# Mutations in a nanobody designed against SmtB

The target was the bacterial HTH-type transcriptional repressor SmtB.

Target sequence: MVGNRPAPSSDEKRLASMLKALGNPIRFGIVEYLARKKTCITADIVEATPLAQSTVSQHLKVLREAGLIRGEIEGPATCYCLDREGFRWLRERVDRWLSGCC

Starting nanobody, numbered sequentially like the target: DVQLQESGGGSVQAGGSLTLSCTASGLTYTNNEMGWYRQAPGKERELIATILIGGIIIYKDSVQGRFIITRDNTGDNTKSTVTLQMNRLKPEDTAVYYCNTYDSYRREDTWGQGTRVTVSS

Predicted starting complex, target first:
């Protein structure tokens, strides 16, 4: 019974990866800020307490690897912006996934 | 509804310090993004400092190292207080400072009435 389940498609893996990345309050807050402000976050802007600073780079990496933000390395500072293509894909995919339930 | 109560502000000489306080009440979640913006005459309102959901802080680069934002949730699940300690104030910091919180569920900002800060040279 369980052994007949097909492996997740690359489409399903992408969705799961994006949902996992957003399933953290810190990363959710970063994405919400970027989506609302239409601005990028730079290292100079995201300075926080010493403890928070050590984890900020890790959260940005997780979001970038999931395709939810982009890193722009132009000039003297790296900035991170919302990945609009990634979010458009996510929105459409979630809508399709849940269209039959509600 | 969300209500914001601002306090602090006033006039100081350059190099001085001021503390602004803002208490939000009626919150659904005390972890909503909350922070401070300012608007100088003839300019657009700009972010100064905000605490995001999850606790990461964003500062405008020109105030980083001089301004310190902190948050105190007093154990009351419906209230949150943010404080902006403004040090080494410059005449360029003269503005009306607005407390802001954002409700991501309603996709709505709530703004304070504004608190005037004047820095004399």
């Amino acid at each position: 019974m369980v052994g007949n389940r097909p492996a997740p498609s690359s489409d399903e893996k992408r969705l799961a990866s994006m949902l996992k990345a957003l399933g953290n309050p810190i990363r959710f807050g970063i994405v919400e800020y970027l989506a609302r402000k239409k601005t990028c976050i730079t290292a100079d802007i995201v300075e926080a307490t010493p403890l928070a600073q050590s984890t900020v780079s890790q959260h940005l990496k997780v979001l970038r690897e999931a395709g939810l933000i982009r890193g722009e390395i132009e000039g003297p500072a790296t900035c991170y912006c919302l990945d609009r293509e990634g979010f458009r894909w996510l929105r459409e995919r979630v809508d399709r996934w849940l269209s039959g339930c509600c | 509804d969300v209500q914001l109560q601002e306090s602090g502000g006033g006039s100081v000489q350059a190099g001085g310090s001021l503390t602004l306080s803002c208490t939000a009440s009626g919150l659904t979640y005390t972890n909503n993004e909350m922070g401070w913006y300012r608007q100088a005459p003839g300019k657009e309102r700009e972010l100064i400092a905000t605490i995001l959901i999850g606790g990461i802080i964003i500062y405008k680069d020109s105030v980083q190292g001089r301004f310190i934002i902190t948050r105190d949730n007093t154990g009351d699940n419906t209230k949150s207080t943010v404080t902006l300690q403004m040090n080494r104030l410059k005449p360029e910091d003269t503005a009306v400072y607005y407390c802001n919180t954002y409700d991501s569920y309603r996709r709505e900002d709530t703004w304070g009435q504004g608190t005037r800060v004047t820095v004399s040279s």

All structures and changes in binding were computed, not measured.

## 1. L52->R/Y102->F

Binder L52 in CDR2 lay against target Y33, and Y102 in CDR3 against target E32 and R36. Computationally, this candidate bound far less favorably than the starting design, the initial reference. No reliable pose emerged. Arginine may have suited the aromatic contact poorly, but the lost tyrosine hydroxyl could also have mattered.

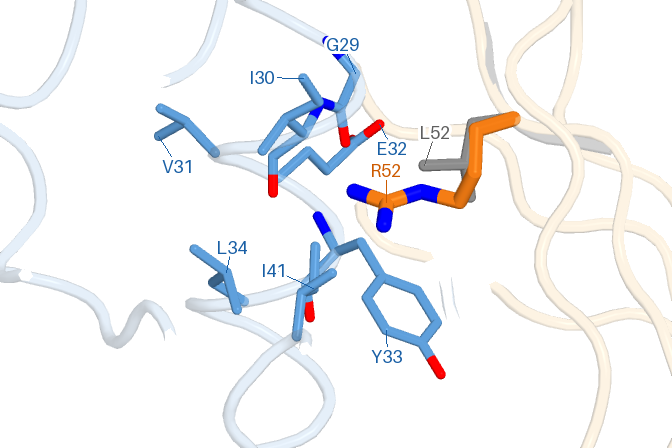
L52->R overlaid on the reference pose near target Y33, with the old side chain gray, the new one orange and target residues blue. These views use one predicted model apiece and draw its polar contacts as dashes; the text follows the consensus of the predictions, so the two can differ.

## 2. I53->H/I58->M/Y59->G

In CDR2, I53 touched target P25 and F28, I58 touched Y33 and I45, and Y59 formed a backbone hydrogen bond with I45. The mutations amounted to a predicted downgrade to binding. The pose was uncertain, though a flexible glycine could have loosened the backbone pairing.

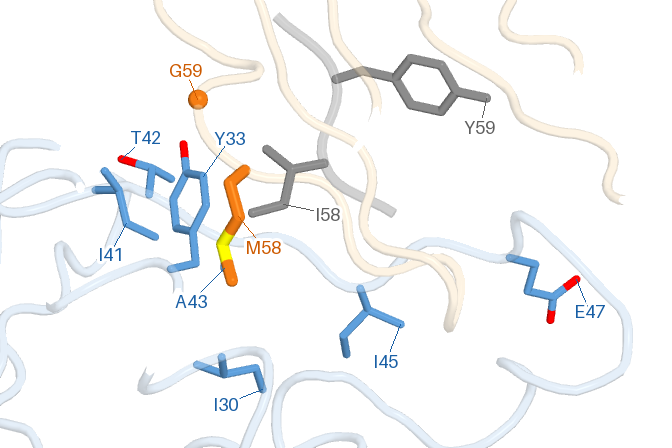
I58->M/Y59->G near target Y33, I45 and E47.

## 3. L52->W/G54->Y

Binder L52 contacted target Y33, while G54 only grazed target I26. With these mutations, predicted affinity fell sharply. The binder could not be placed with confidence. The large rings may have crowded CDR2 against the target helix.

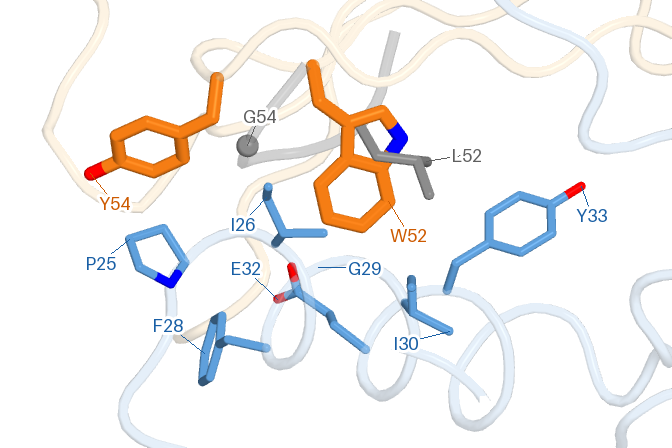
L52->W/G54->Y overlaid on the reference pose near target I26 and Y33.

## 4. I53->L/I57->N

Binder I53 rested on target P25 and F28, and I57 lightly brushed target residues I45 to A48. In silico, affinity was on par with the reference, which was retained. L53 touched F28 and G29, while N57 touched A48 and hydrogen-bonded to V46 backbone to backbone. Such bonds need no particular side chain, which may explain why a polar residue was tolerated.

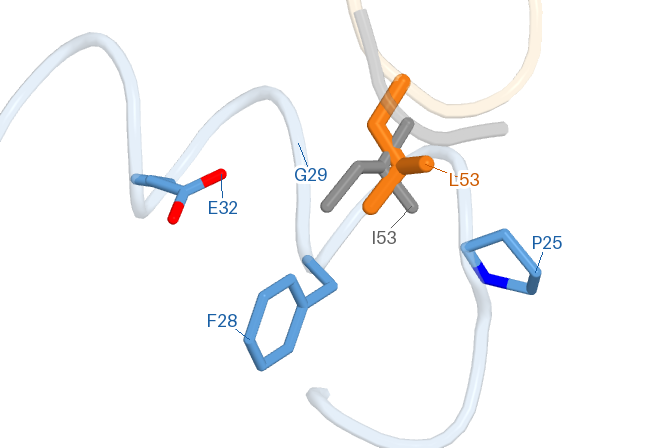
I53->L near target P25, F28 and G29.

## 5. G54->V/Y102->D

Binder G54 sat at the edge of target I26, and Y102 lay on target E32 and R36. With these mutations in place, the binder was predicted to underperform the reference. No dependable pose was found. Aspartate could have been repelled by E32, or valine could have strained a loop that needed glycine.

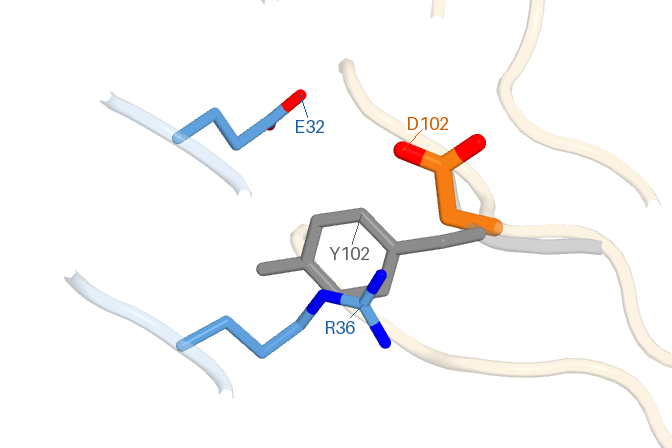
Y102->D overlaid on the reference pose near target E32 and R36.

## 6. L52->I/I58->V

Binder L52 and I58 both touched target Y33, and I58 also reached I45. Computationally, the candidate bound comparably to the reference and was not adopted. Both new residues kept the Y33 contact, although V58 no longer reached I45. Preserving aliphatic character probably kept this patch serviceable.

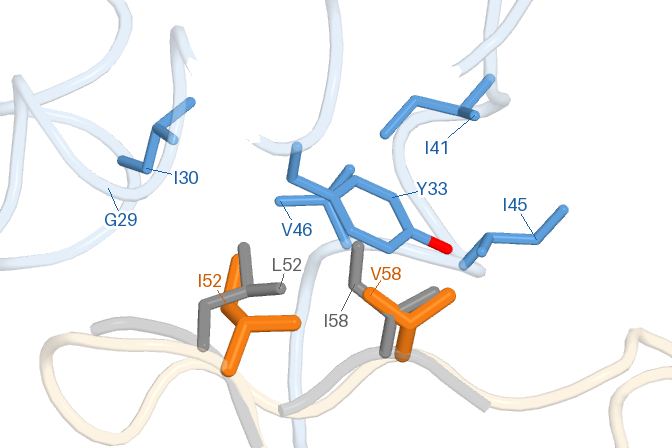
L52->I/I58->V near target Y33 and I45.

## 7. I53->L/I58->D/D109->P

Binder I53 contacted target P25 and F28, I58 contacted Y33 and I45, and D109 in CDR3 formed a salt bridge with R36. The set was a large predicted downgrade to binding and gave no trustworthy pose. L53 had been tolerated in candidate 4, so the likelier causes were a charge on the hydrophobic patch or the proline that removed the salt bridge.

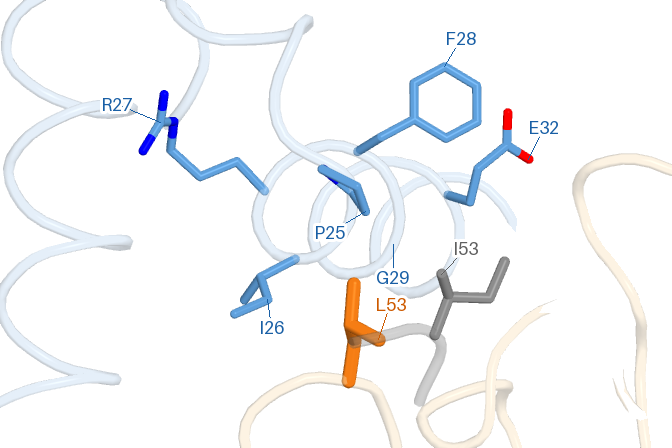
I53->L near target P25, F28 and E32.

## 8. E33->Q/L52->F/Y102->F

Binder E33 in CDR1 formed a salt bridge with target R36, L52 touched target Y33, and Y102 touched E32 and R36. With these mutations, computed affinity dropped steeply, and the pose was unresolved. Neutralizing E33, enlarging residue 52 and removing the hydroxyl at 102 were all possible causes.

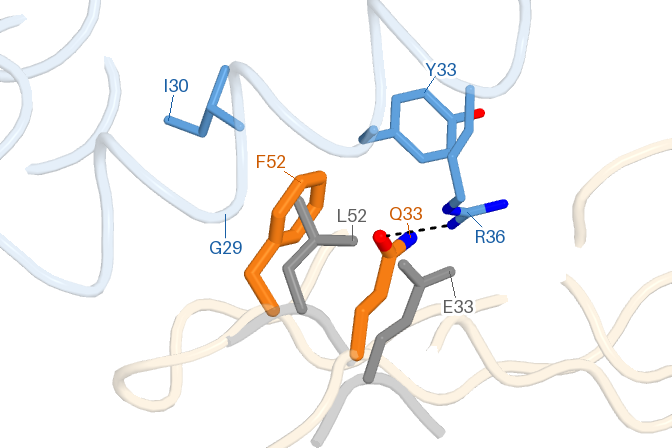
E33->Q/L52->F near target Y33 and R36.

## 9. L52->Y/I53->Y/Y59->E

Binder L52 met target Y33, I53 met P25 and F28, and Y59 paired with the I45 backbone. In silico, affinity declined greatly relative to the reference, with no credible pose. Every aromatic tried at 52 had now accompanied a large loss, suggesting limited room, although none was tested alone.

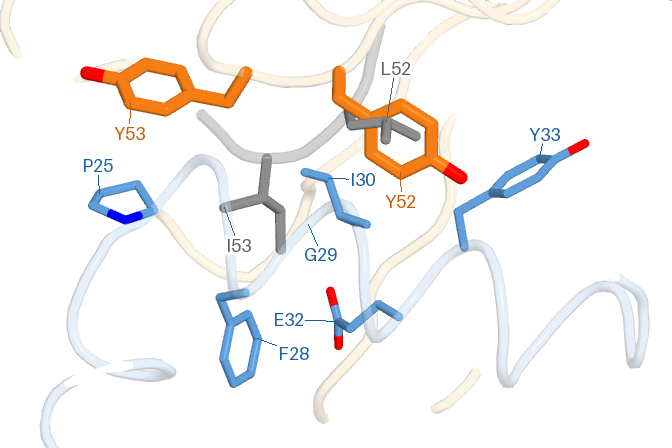
L52->Y/I53->Y near target F28 and Y33.

## 10. I56->V/R107->G

Binder I56 in CDR2 sat among target I26, I30 and V56, while R107 in CDR3 had no stable target contact. With these mutations in place, the binder was predicted to outperform the reference, and it became the new reference.

Binder V56 kept only I30, and G107 made no lasting contact. Binder Y59 gained target E47, but binder E33 approached the like-charged target E32. These contacts did not explain the gain.

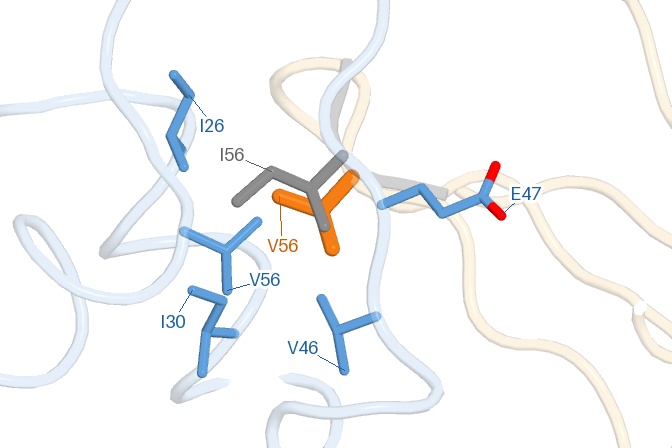
I56->V near target I26, I30 and V56.

## 11. V56->L/Y59->L

Binder V56 touched target I30, while Y59 paired with the I45 backbone and leaned on E47. Computationally, the candidate bound about as well as the reference, which stayed. L56 reached target I26, I30, V46 and E47, and L59 touched V46 and paired with the D44 backbone. Binder I57 lost its backbone bond to E47, possibly offsetting the broader packing.

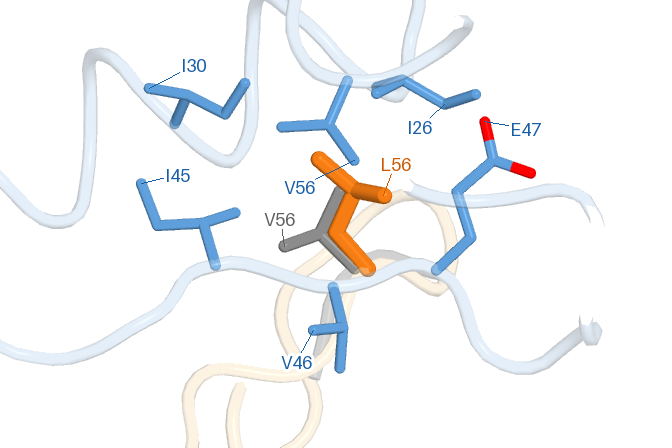
V56->L near target I26, I30, V46 and E47.

## 12. V56->L/I57->A

Binder V56 contacted target I30, and I57 touched T49 and bonded to the E47 backbone. The pair was predicted to be neutral for binding and was not kept. L56 contacted target I26, I30, E47 and V56, while A57 bonded to the V46 backbone. Binder Y59 lost its hold on I45 and E47, so better packing may again have been traded against strand contacts.

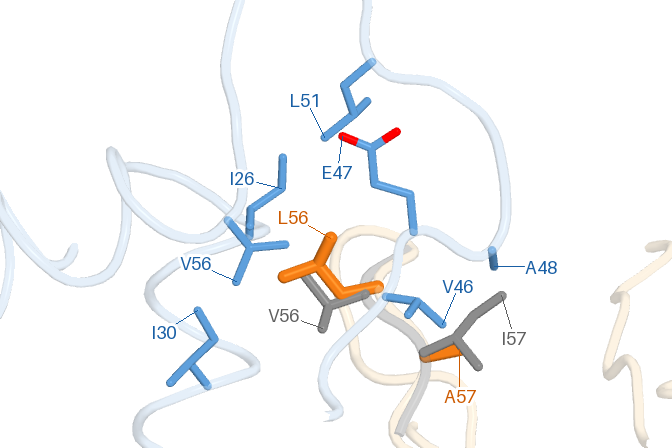
V56->L/I57->A near target I26, I30, V46 and E47.

## 13. I53->V/I58->R

Binder I53 lay on target F28, and I58 on Y33 and I45. With these mutations, predicted affinity fell markedly, and no convincing pose remained. Together with candidate 7, this suggested that position 58 tolerated neither charge, though both candidates carried other mutations.

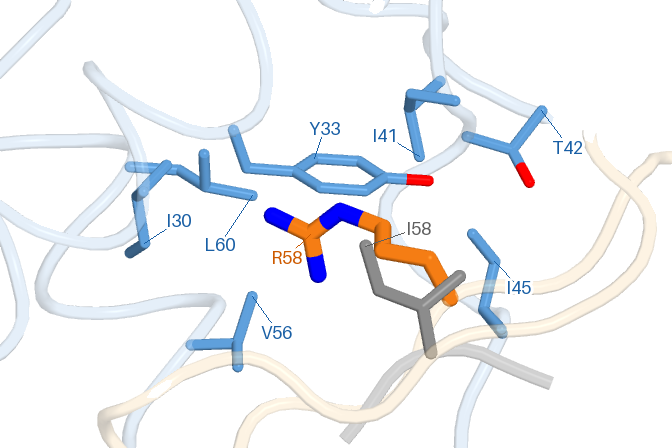
I58->R near target Y33, I41 and I45.

## 14. I53->T/I58->L/Y102->T

Binder I53 touched target F28, I58 touched Y33 and I45, and Y102 touched E32 and R36. In silico, affinity improved over the reference, and all three mutations were carried forward.

T53 kept F28 and hydrogen-bonded to target E32. T102 kept its packing and hydrogen-bonded to target K37, while L58 lay on I45 and E47. Binder E33 switched its salt bridge from R36 to K37 and no longer crowded E32, although binder framework residue Y37 lost its hydrogen bond to K37. Small hydroxyl-bearing side chains plausibly suited this charged helix face, but no single mutation could be credited.

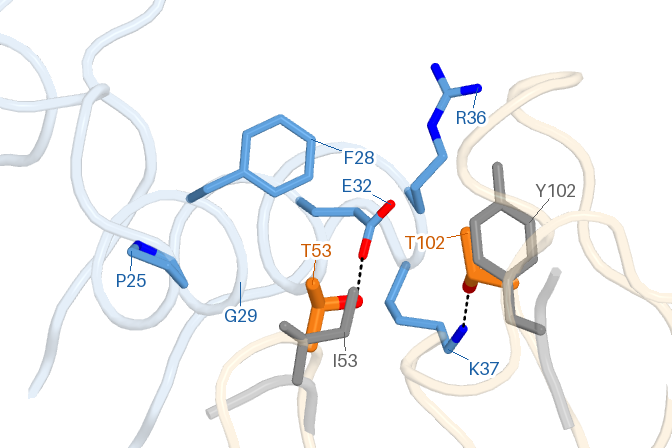
I53->T/Y102->T near target F28, E32, R36 and K37.

## 15. T53->I/I57->A/T102->Y

Binder T53 and T102 hydrogen-bonded to target E32 and K37, respectively, and I57 both touched A48 and paired with its backbone. With these mutations in place, the binder was predicted to underperform the reference by a wide margin.

Both threonine hydrogen bonds disappeared, A57 only skimmed target I45 and V46, and binder E33 returned to R36. This supported a role for the threonines, although A57, tolerated in candidate 12, may have cost more in this background.

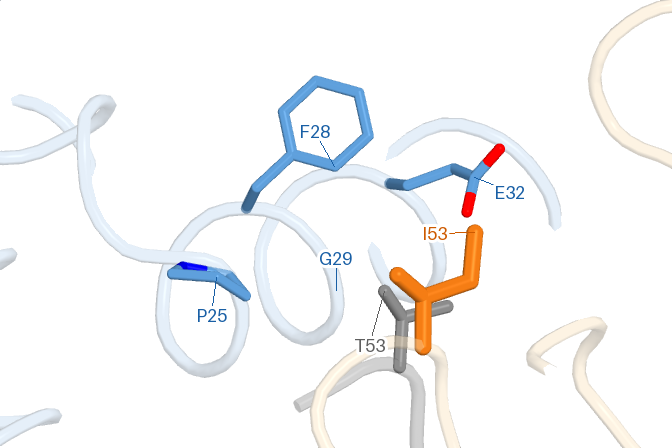
T53->I near target F28, G29 and E32.

## 16. L52->V/G54->R/S104->N

Binder L52 contacted target I30 and Y33, G54 grazed P25 and I26, and S104 in CDR3 hydrogen-bonded to E32. Computationally, the candidate bound far less favorably than the reference, and its pose could not be established. Every replacement of G54 had accompanied a loss, consistent with a need for glycine, but shortening residue 52 or disturbing the E32 bond could also have contributed.

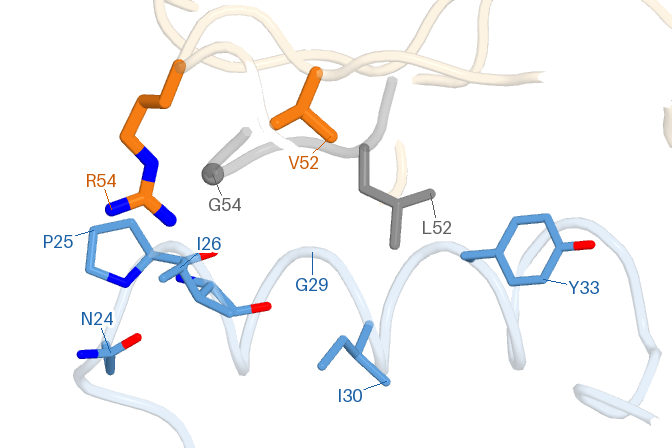
L52->V/G54->R overlaid on the reference pose near target I26, I30 and Y33.

## 17. V56->L/Y59->M

Binder V56 touched target I26 and V56, while Y59 touched A48 and paired with the V46 backbone. The mutations were a predicted upgrade to binding and were kept.

L56 added target I30 and E47, and M59 preserved the tyrosine's contacts. Binder I57 gained a backbone hydrogen bond to T49, while T102 lost contact with E32. Unlike in candidates 11 and 12, leucine broadened the packing with the strand pairing intact. That may explain the gain, although a contribution from methionine could not be excluded.

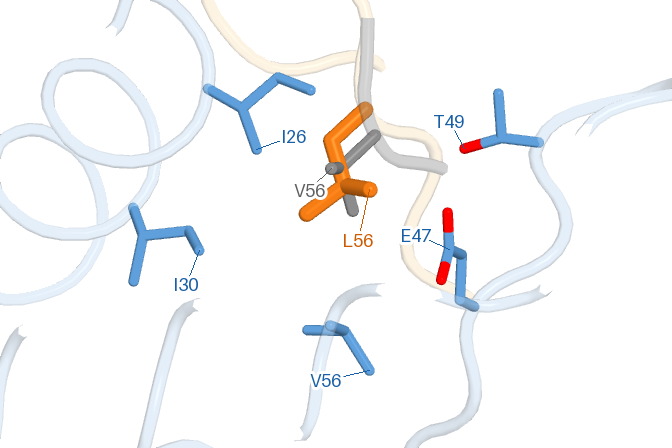
V56->L near target I26, I30, E47 and V56.

## What the predictions favored

Candidate 17 was the best design, carrying I53->T/I56->L/I58->L/Y59->M/Y102->T/R107->G. Its predicted binding was far better than that of the starting design, and its interface was modelled with moderate confidence.

Final sequence: DVQLQESGGGSVQAGGSLTLSCTASGLTYTNNEMGWYRQAPGKERELIATILTGGLILMKDSVQGRFIITRDNTGDNTKSTVTLQMNRLKPEDTAVYYCNTTDSYRGEDTWGQGTRVTVSS

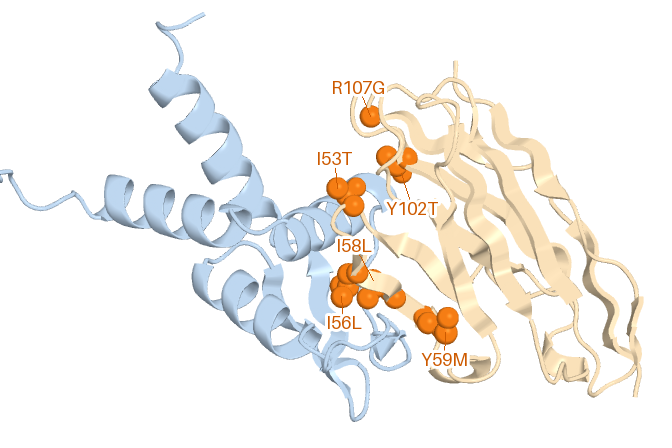
The final complex, with the target pale blue, the binder pale orange and the mutated side chains as orange spheres.

The predictions favored medium-sized aliphatic residues at binder positions 52, 56 and 58, covering target I26, I30, Y33, I41, I45 and V56. They also favored backbone pairing along the target strand and its flanking loops, with binder I57 bonded to A48, M59 to V46 and framework residue D61 to D44. Binder K60 added a salt bridge to D44.

On the charged helix face, the favored design used small hydroxyl-bearing residues, with binder T53 and S104 bonded to target E32 and T102 to K37. Acidic binder residues E33 and D109 formed salt bridges with K37.

The predictions disfavored candidates with aromatics or arginine at binder position 52, a replacement for G54, a charge at 58, glycine or glutamate at 59, or the loss of acidic E33 or D109. Because mutations were always combined, these remained patterns rather than isolated effects.